# Reshaping a nanobody interface against ureidoglycolate hydrolase

The target was ureidoglycolate hydrolase from Comamonadaceae, possibly a single domain of it: MPALPTTHWLTVQPLTAESFAPFGQVIECKGHCSFPINGGTCQRYHDLAQPQLRAEGRIGMSLFHAQALPWNLPLQVLERHAYTSQAFVPMGQALPMLVVVAPADVPAYALQPPHVQAFLSDGQQGINLAPGTWHHPLRTLKEGTWLVVDRIAPPGSPVDCEEHDIGNWDLVCAR

The starting binder was this nanobody: DVQLVESGGGLVQPGGSLRLSCAASESLANINPLAWYRQGPGEQRELVAVIDRDEEAHYADSVKGRFTISRDNAKNMVYLLMSNLRPEDTAVYYCNRFLRGPWGQGTQVTVSS

Predicted complex (target, then binder):
Amino acid sequence: MPALPTTHWLTVQPLTAESFAPFGQVIECKGHCSFPINGGTCQRYHDLAQPQLRAEGRIGMSLFHAQALPWNLPLQVLERHAYTSQAFVPMGQALPMLVVVAPADVPAYALQPPHVQAFLSDGQQGINLAPGTWHHPLRTLKEGTWLVVDRIAPPGSPVDCEEHDIGNWDLVCAR
Amino acid sequence: DVQLVESGGGLVQPGGSLRLSCAASESLANINPLAWYRQGPGEQRELVAVIDRDEEAHYADSVKGRFTISRDNAKNMVYLLMSNLRPEDTAVYYCNRFLRGPWGQGTQVTVSS
């Protein structure tokens, strides 16, 4: 019988603005200054993330309704979008997200398991991925709806998605 | 590329049972995870169940407790045992690598009184 592939375990760390900084911003109130507006009935946490557009088109808002997926389901693909940042914000309820990323400056042919980092959101946090950041498609631990903010390309534009199959890495997030 | 062929669909009454089969053209030991999807009339394809190499399975909420996914790596087979079938389970069912295409023809399951 052929030898089974060896599982590679990826450590999952808490999602924090400091640890996530190479990949983008974390959208949260914690750790940020605010100031009162509306006569003092509201606190504004200003400019937490900056959407970016690097090609023609516009920034748009979309909804992703995602099924819950298990923590330990093996990772299959990394993708990236060169012409846009991409934000994911939970809507309507707390939605813990497993965020799996690799640095934008590593080309697909050079990607290796040690480039990959994994984060777990607390369910209240959103993220904004910087353009070109490698990431696994949305993995939520609870079924729900996400606000997604990214580029809406003009009709007929080339697809802004580079994919790299990592299924043969047998990479799994450790608890 | 691995070829995955679905079979075992058919017409069944509500409350009935059916077992779908998925035959692989090469060893399943190198494919992790494997999944069943379905697409109902006028609907988008959705994940039904997924199973990893260690035979840990995960299910969509709509089928949990009624469907069982299994794999037999020695026979290069993946199965979906469907119990207590309902009209809303009517769909074309597909077997594939998780999150990957391309898609085969699928197998039709029709649940009708």

The modelled site had a hydrophobic patch (target Leu69, Pro70, Leu73 and Pro74), the polar Gln76, and three acidic residues, Glu163, Asp165 and Asp170. All three binding loops of the nanobody, CDR1 to CDR3, reached it. Residues are numbered sequentially along each chain, not by an antibody scheme.

Every structure and every effect on binding described here was predicted by computer rather than measured. A script made each variant from the best design so far, the incumbent.

## Variant 1: p.Pro33Ile/p.Val50Glu/p.Arg97Asn/p.Arg100Tyr

Binder Pro33 and Val50 rested against target Leu73, while both arginines paired with target Asp165, and Arg100 also with Glu163. The variant scored far below the starting design and could not be placed reliably. Removing two positive charges and putting an acid beside a leucine probably suited neither part of the site.

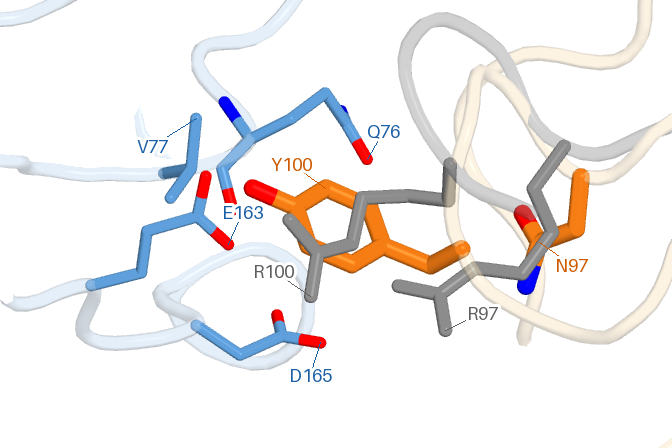
The p.Arg100Tyr/p.Arg97Asn changes are overlaid on the earlier pose, with old side chains gray, new ones orange and target residues, including Glu163 and Asp165, blue. The close-ups each come from a single predicted structure, whose polar contacts are dashed; some don't hold up in repeat predictions, and the text doesn't count them.

## Variant 2: p.Ala29Phe/p.Asn32Ser/p.Arg97Ser/p.Phe98Met

Binder Ala29 grazed target Pro5, Asn32 hydrogen-bonded to target Gln76 and Asp170, Arg97 paired with Asp165, and Phe98 covered the target's Leu69 and Leu73. This combination scored far below the incumbent, without a dependable binding geometry. The serines may have been too short to maintain the polar contacts.

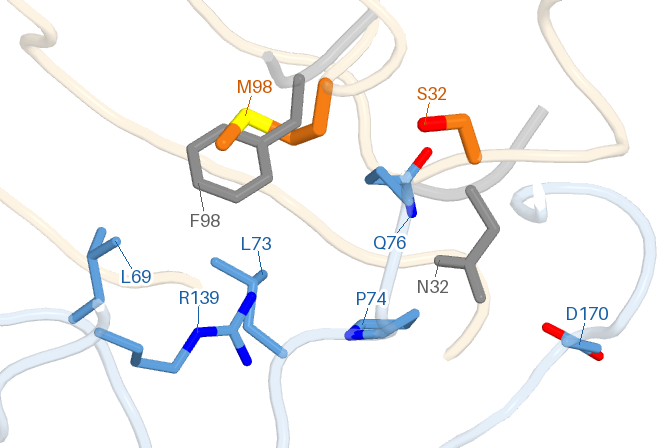
Here p.Phe98Met/p.Asn32Ser is overlaid on the earlier pose near target Leu69, Leu73 and Asp170.

## Variant 3: p.Asn30Trp/p.Pro33Ile/p.Arg53Tyr/p.Phe98Tyr

Binder Asn30 had no regular partner, Pro33 and Phe98 lay on the hydrophobic patch, and Arg53 reached target Pro5 and Asp170. The result scored far below the incumbent. Its placement was uncertain, so crowding by the added bulk was only a possible cause.

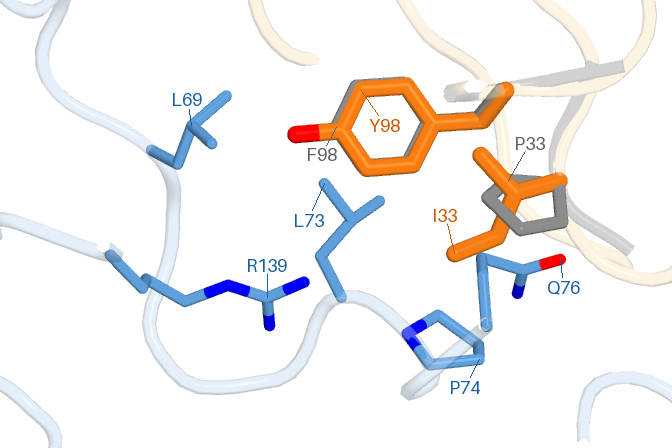
The p.Phe98Tyr/p.Pro33Ile pair is superimposed on the earlier pose beside target Leu73, Pro74 and Gln76.

## Variant 4: p.Pro33Tyr/p.Asp52Phe/p.His58Tyr/p.Leu99Tyr

Binder Pro33 and Leu99 touched target Gln76, Asp52 brushed target Pro74, and His58 leaned on target Pro70. With four large aromatics, the design scored far below the incumbent. No convincing complex emerged, perhaps because the surface lacked room for all those rings.

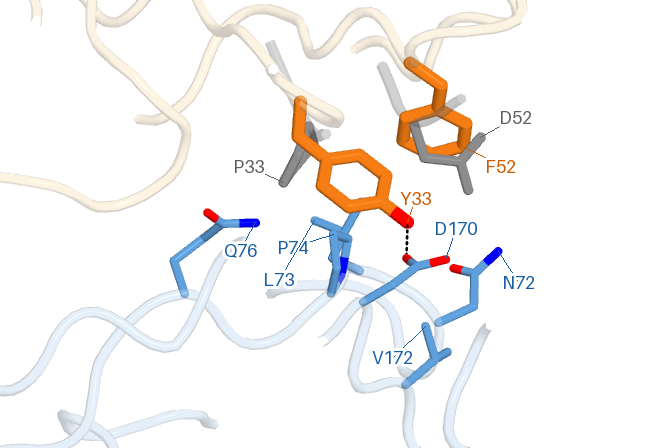
The p.Pro33Tyr/p.Asp52Phe changes appear with target Leu73, Pro74 and Gln76.

## Variant 5: p.Asn30Leu/p.Asn32Ser/p.Asp52Thr/p.Arg100Asp

Binder Asn30 and Asp52 made little or no contact, whereas Asn32 and Arg100 together engaged the three target acids. The variant scored far below the incumbent and had no clear pose. An aspartate at position 100 would likely be repelled by target Glu163 and Asp165.

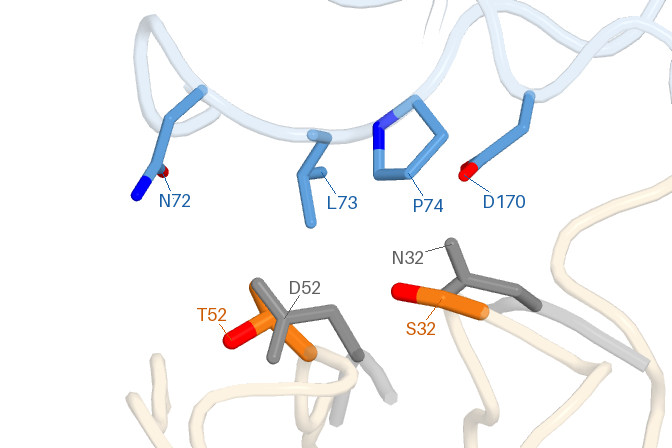
Target Pro74 and Asp170 are shown with p.Asn32Ser/p.Asp52Thr.

## Variant 6: p.Pro33Asn/p.Asp54Lys

Binder Pro33 sat against target Leu73, Pro74 and Gln76, while Asp54 had no lasting contact. This pair scored above the starting design and became the incumbent.

Asn33 stayed against target Pro74 and hydrogen-bonded to Gln76. Lys54 reached the target's N-terminal segment, lying on Pro5 and bonding to Thr7. Binder Asn32 traded its backbone bond with target Gln76 for a bond to the Gly167 backbone. The new hydrogen bonds plausibly helped, as might positive charge near an acidic site, but neither change was tested alone.

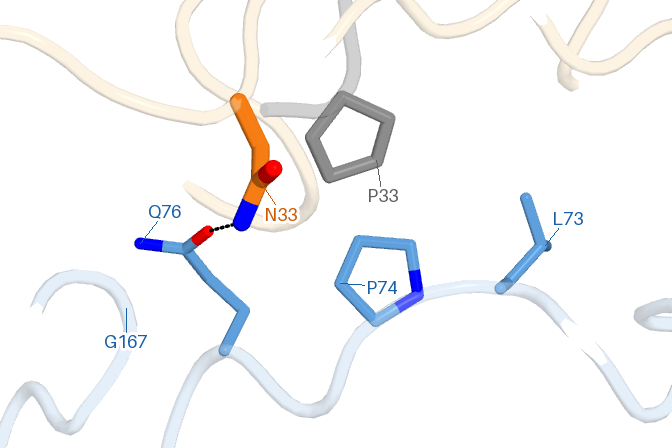
The p.Pro33Asn change is shown with target Leu73, Pro74 and Gln76.

## Variant 7: p.Asn32His/p.Lys54Ile/p.His58Gln

All three binder residues made hydrogen bonds to the target: Asn32 to Gly167 and Asp170, Lys54 to Thr7, and His58 to Asn72. Their replacements scored far below the incumbent, leaving the pose unresolved. Isoleucine's side chain cannot hydrogen-bond, and histidine may have fitted poorly in the asparagine's place.

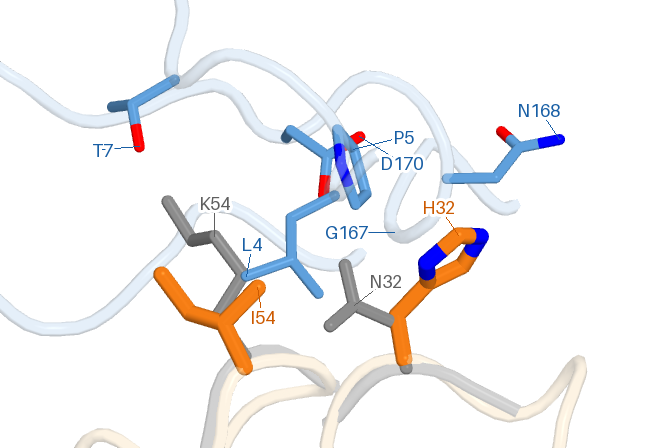
The earlier pose carries an overlay of p.Asn32His/p.Lys54Ile near target Thr7, Gly167 and Asp170.

## Variant 8: p.Lys54Val/p.Phe98Tyr/p.Arg100Asn

Binder Lys54 met target Pro5 and Thr7, Phe98 covered target Leu73, Pro74 and Gln76, and Arg100 bridged target Glu163 and Asp165. The design scored far below the incumbent, with no trustworthy placement. Losing two positive charges was a plausible cause.

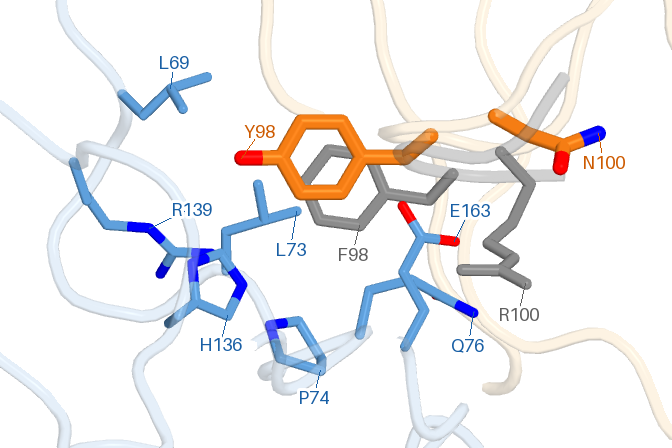
The p.Phe98Tyr/p.Arg100Asn changes appear with target Leu73, Gln76 and Glu163.

## Variant 9: p.Glu56Gln/p.Leu99Trp

Binder Glu56 lacked a steady partner, and Leu99 touched target Gln76. The variant scored below the incumbent. Gln56 remained unengaged, while Trp99 reached target Val77 and Pro137. Binder Arg100 lost its salt bridge to target Asp165, which may have outweighed the new packing in this setting.

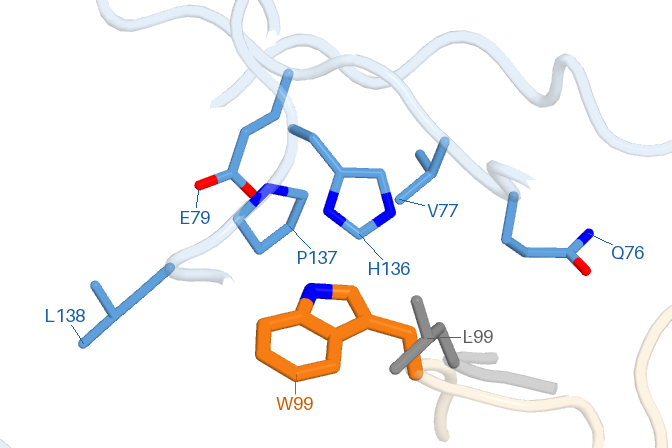
Target Val77 and Pro137 are drawn with p.Leu99Trp.

## Variant 10: p.Asn33Leu/p.Arg53Leu/p.Leu99Ser/p.Arg100His

Binder Asn33 and Leu99 contacted target Gln76, and the two arginines paired with the three target acids. Together the changes scored below the incumbent.

Leu33 settled on the hydrophobic patch, Leu53 kept contact with target Pro5, and binder Lys54 took over the Asp170 salt bridge. Ser99 lost contact and His100 only grazed target Glu163, so the cost probably lay in CDR3.

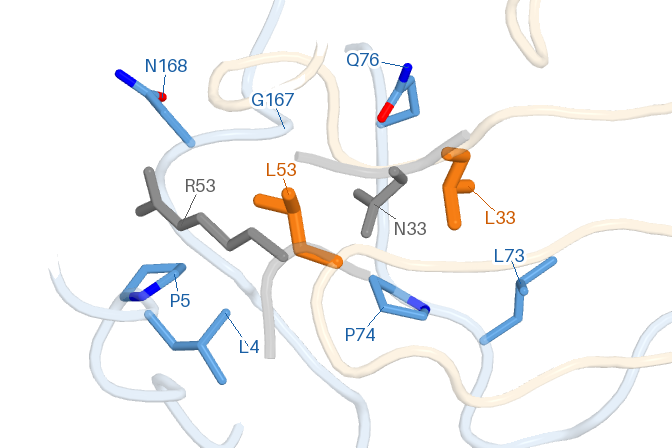
The p.Asn33Leu/p.Arg53Leu changes are shown with target Pro5, Leu73 and Gln76.

## Variant 11: p.Asn33Ala/p.Phe98Tyr/p.Arg100Thr

All three binder residues touched target Gln76, with Phe98 also on the hydrophobic patch and Arg100 on two acids. This set scored below the incumbent. Ala33 made a backbone bond to target Gln76, Tyr98 retained only target Leu73, and Thr100 found no partner. Thinner packing and missing salt bridges likely both counted.

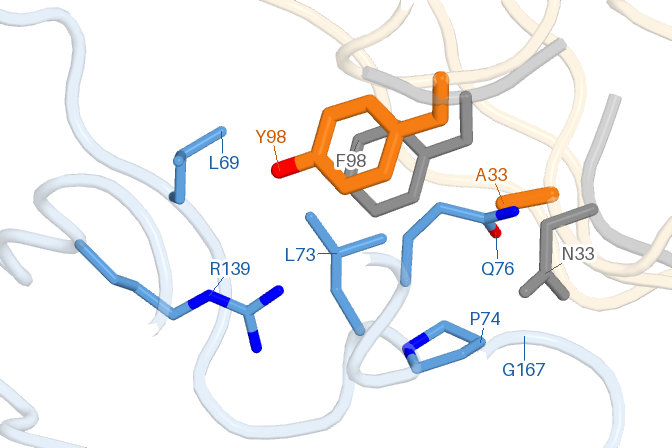
Target Leu73, Pro74 and Gln76 accompany p.Phe98Tyr/p.Asn33Ala.

## Variant 12: p.Asn33Val/p.Arg53Val/p.His58Tyr

Binder Asn33 bonded to target Gln76, Arg53 to target Asn168 and Asp170, and His58 to target Asn72. The variant scored about level with the incumbent and was not kept.

Val33 lay on target Leu73 and Pro74, and Val53 on target Pro5. Tyr58 preserved the Asn72 bond and added target Pro70, while binder Lys54 again picked up Asp170. These gains may have balanced the lost polar contacts.

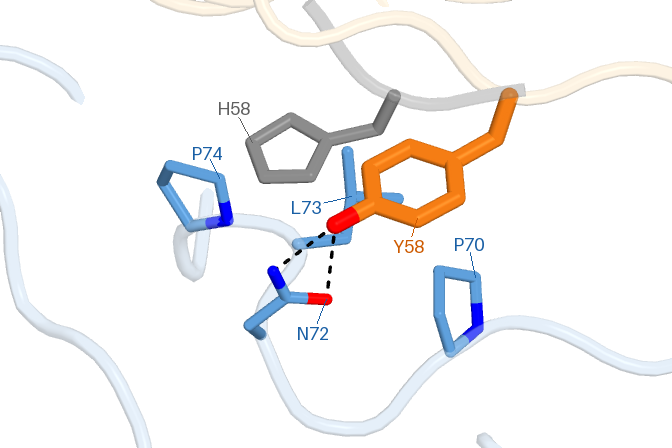
The p.His58Tyr change appears with target Pro70, Asn72 and Leu73.

## Variant 13: p.Asn30Ser/p.Asp52Ala/p.Glu56Gln

None of these binder residues consistently touched the target. The new design scored above the incumbent and replaced it.

Ala52 nestled against target Pro74, Gln56 bonded to the backbone of target Asn72, and Ser30 brushed target Asn168. A methyl group probably suited the proline ring better than a carboxylate, and shedding two negative charges may have helped. Gln56 had made no such bond in variant 9, suggesting that it depended on its neighbours.

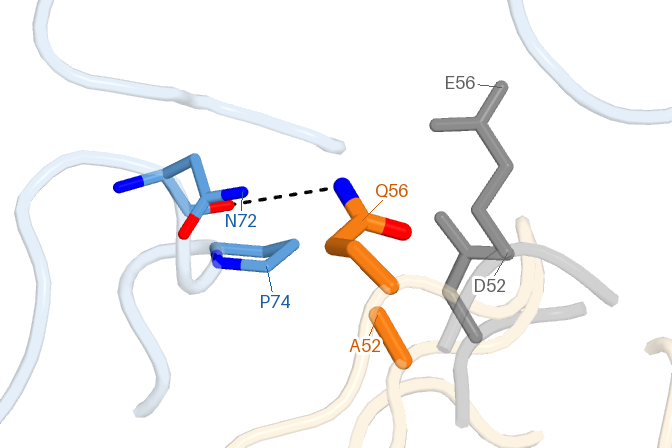
The p.Glu56Gln/p.Asp52Ala changes are shown with target Asn72 and Pro74.

## Variant 14: p.Leu34Val/p.Arg53Ser/p.Glu55Gly/p.Leu99Trp

Binder Leu34 and Glu55 had no stable contacts. Arg53 engaged target Leu4, Pro5, Asn168 and Asp170, and Leu99 touched target Gln76 and Val77. The variant scored above the incumbent, and all four changes were carried forward.

Trp99 lay against target Val77 and Pro137. Ser53 only skimmed target Leu4, but CDR1 gained contacts with target Pro2, Leu4 and Gln76. As in variant 9, binder Arg100 lost its bridge to Asp165, so the tryptophan alone did not explain the gain. Closer CDR1 contact or the removal of another acid may have tipped the balance.

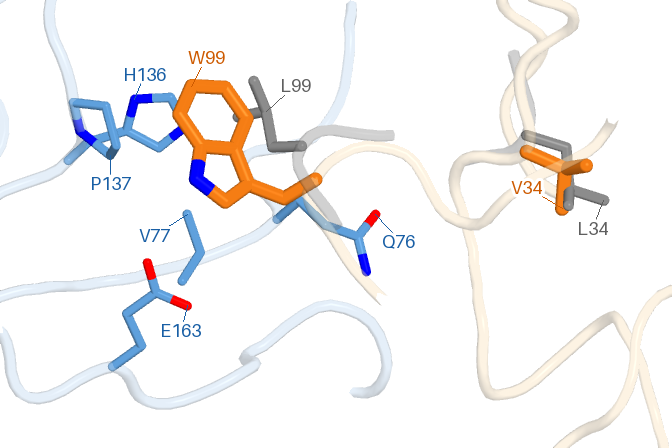
Target Val77 and Pro137 appear with p.Leu99Trp/p.Leu34Val.

## Variant 15: p.Ile31Arg/p.Asn32Leu/p.Val50Phe

The backbone of binder Ile31 bonded to target Gln76, Asn32 bonded to target Gly167 and Asp170, and Val50 touched target Leu73. The result scored far below the incumbent and gave no reliable complex. Leucine could not supply asparagine's side-chain bonds, and phenylalanine may have crowded the patch.

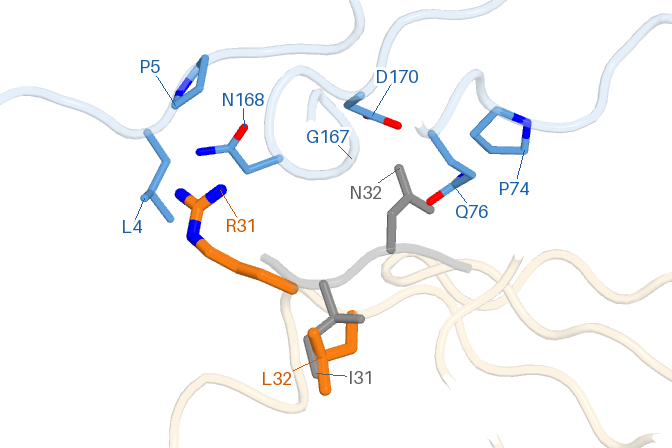
The p.Ile31Arg/p.Asn32Leu changes are drawn with target Gln76, Gly167 and Asp170.

## Variant 16: p.Ala52Phe/p.Ser53Val/p.Lys54Ile/p.Arg100His

Binder Ala52 touched target Pro74 and Ser53 grazed target Leu4, while Lys54 and Arg100 paired with target Asp170 and Glu163, respectively. This design scored far below the incumbent, its orientation in doubt. Replacing both salt-bridging residues probably hurt, as might a large ring at position 52.

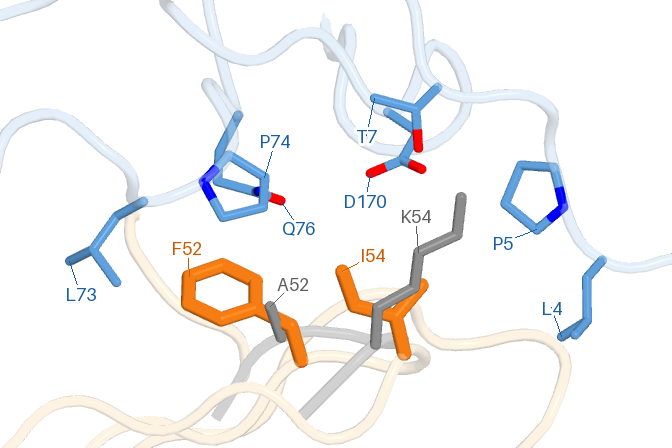
Target Thr7, Pro74 and Asp170 are shown with p.Lys54Ile/p.Ala52Phe.

## Variant 17: p.Asn33Lys/p.Arg100Tyr

Binder Asn33 touched target Leu73 and hydrogen-bonded to Pro74 and Gln76, while Arg100 paired with target Glu163. The pair scored far below the incumbent and yielded no credible pose. Lysine may have been a poor fit beside the hydrophobic patch, and tyrosine could not replace the salt bridge.

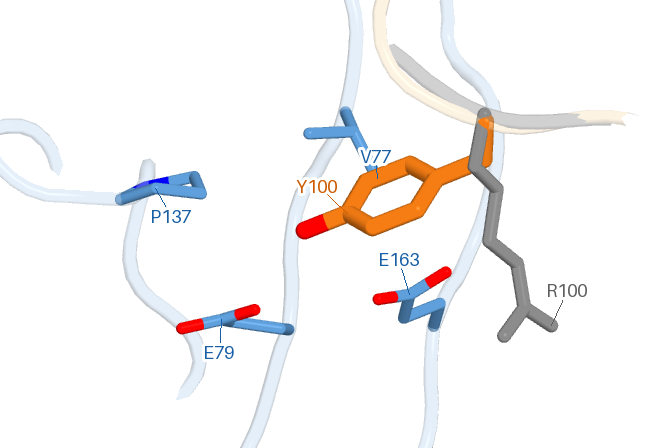
The p.Arg100Tyr change is overlaid on the earlier pose near target Pro137 and Glu163.

## What the predictions favored

Variant 14 was the best design, combining the changes of variants 6, 13 and 14. It scored far above the start, with a confidently predicted interface.

Its sequence was: DVQLVESGGGLVQPGGSLRLSCAASESLASINNVAWYRQGPGEQRELVAVIASKGQAHYADSVKGRFTISRDNAKNMVYLLMSNLRPEDTAVYYCNRFWRGPWGQGTQVTVSS

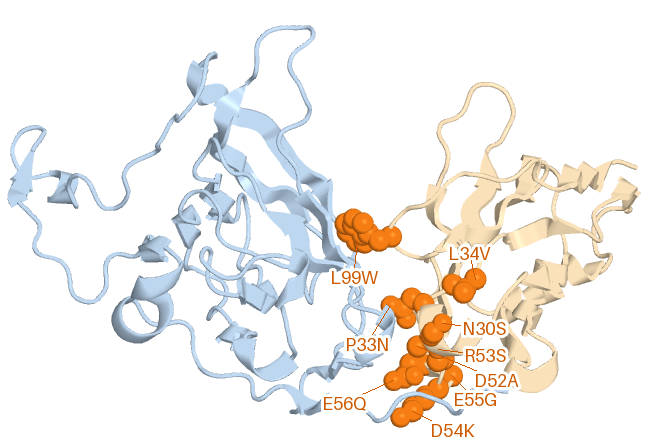
The final complex shows the target in pale blue and the binder in pale orange, with side chains that differ from the start as orange spheres.

Because changes always came in groups, preferences at single positions remained inferences. At the center, the predictions favored hydrogen-bonding asparagines at binder positions 32 and 33, facing target Gly167, Asp170 and Gln76, although valine at 33 was tolerated in one combination. The hydrophobic patch suited compact binder Val50 and Ala52 alongside Phe98, with Gln56 and His58 at its edge. Binder Trp99 extended the packing, but its value seemed to depend on context.

The target's acids favored fewer negative charges in CDR2 and long, positive side chains at binder positions 54 and 100. Binder Arg53 appeared dispensable when Lys54 could reach target Asp170. The predictions argued against replacing binder Asn32, Lys54, Phe98 or Arg100, since every variant that did so scored below its incumbent. They also disfavored designs with large aromatics at positions 33, 50 or 52, or with a charged residue at 33 or 50, against the hydrophobic patch.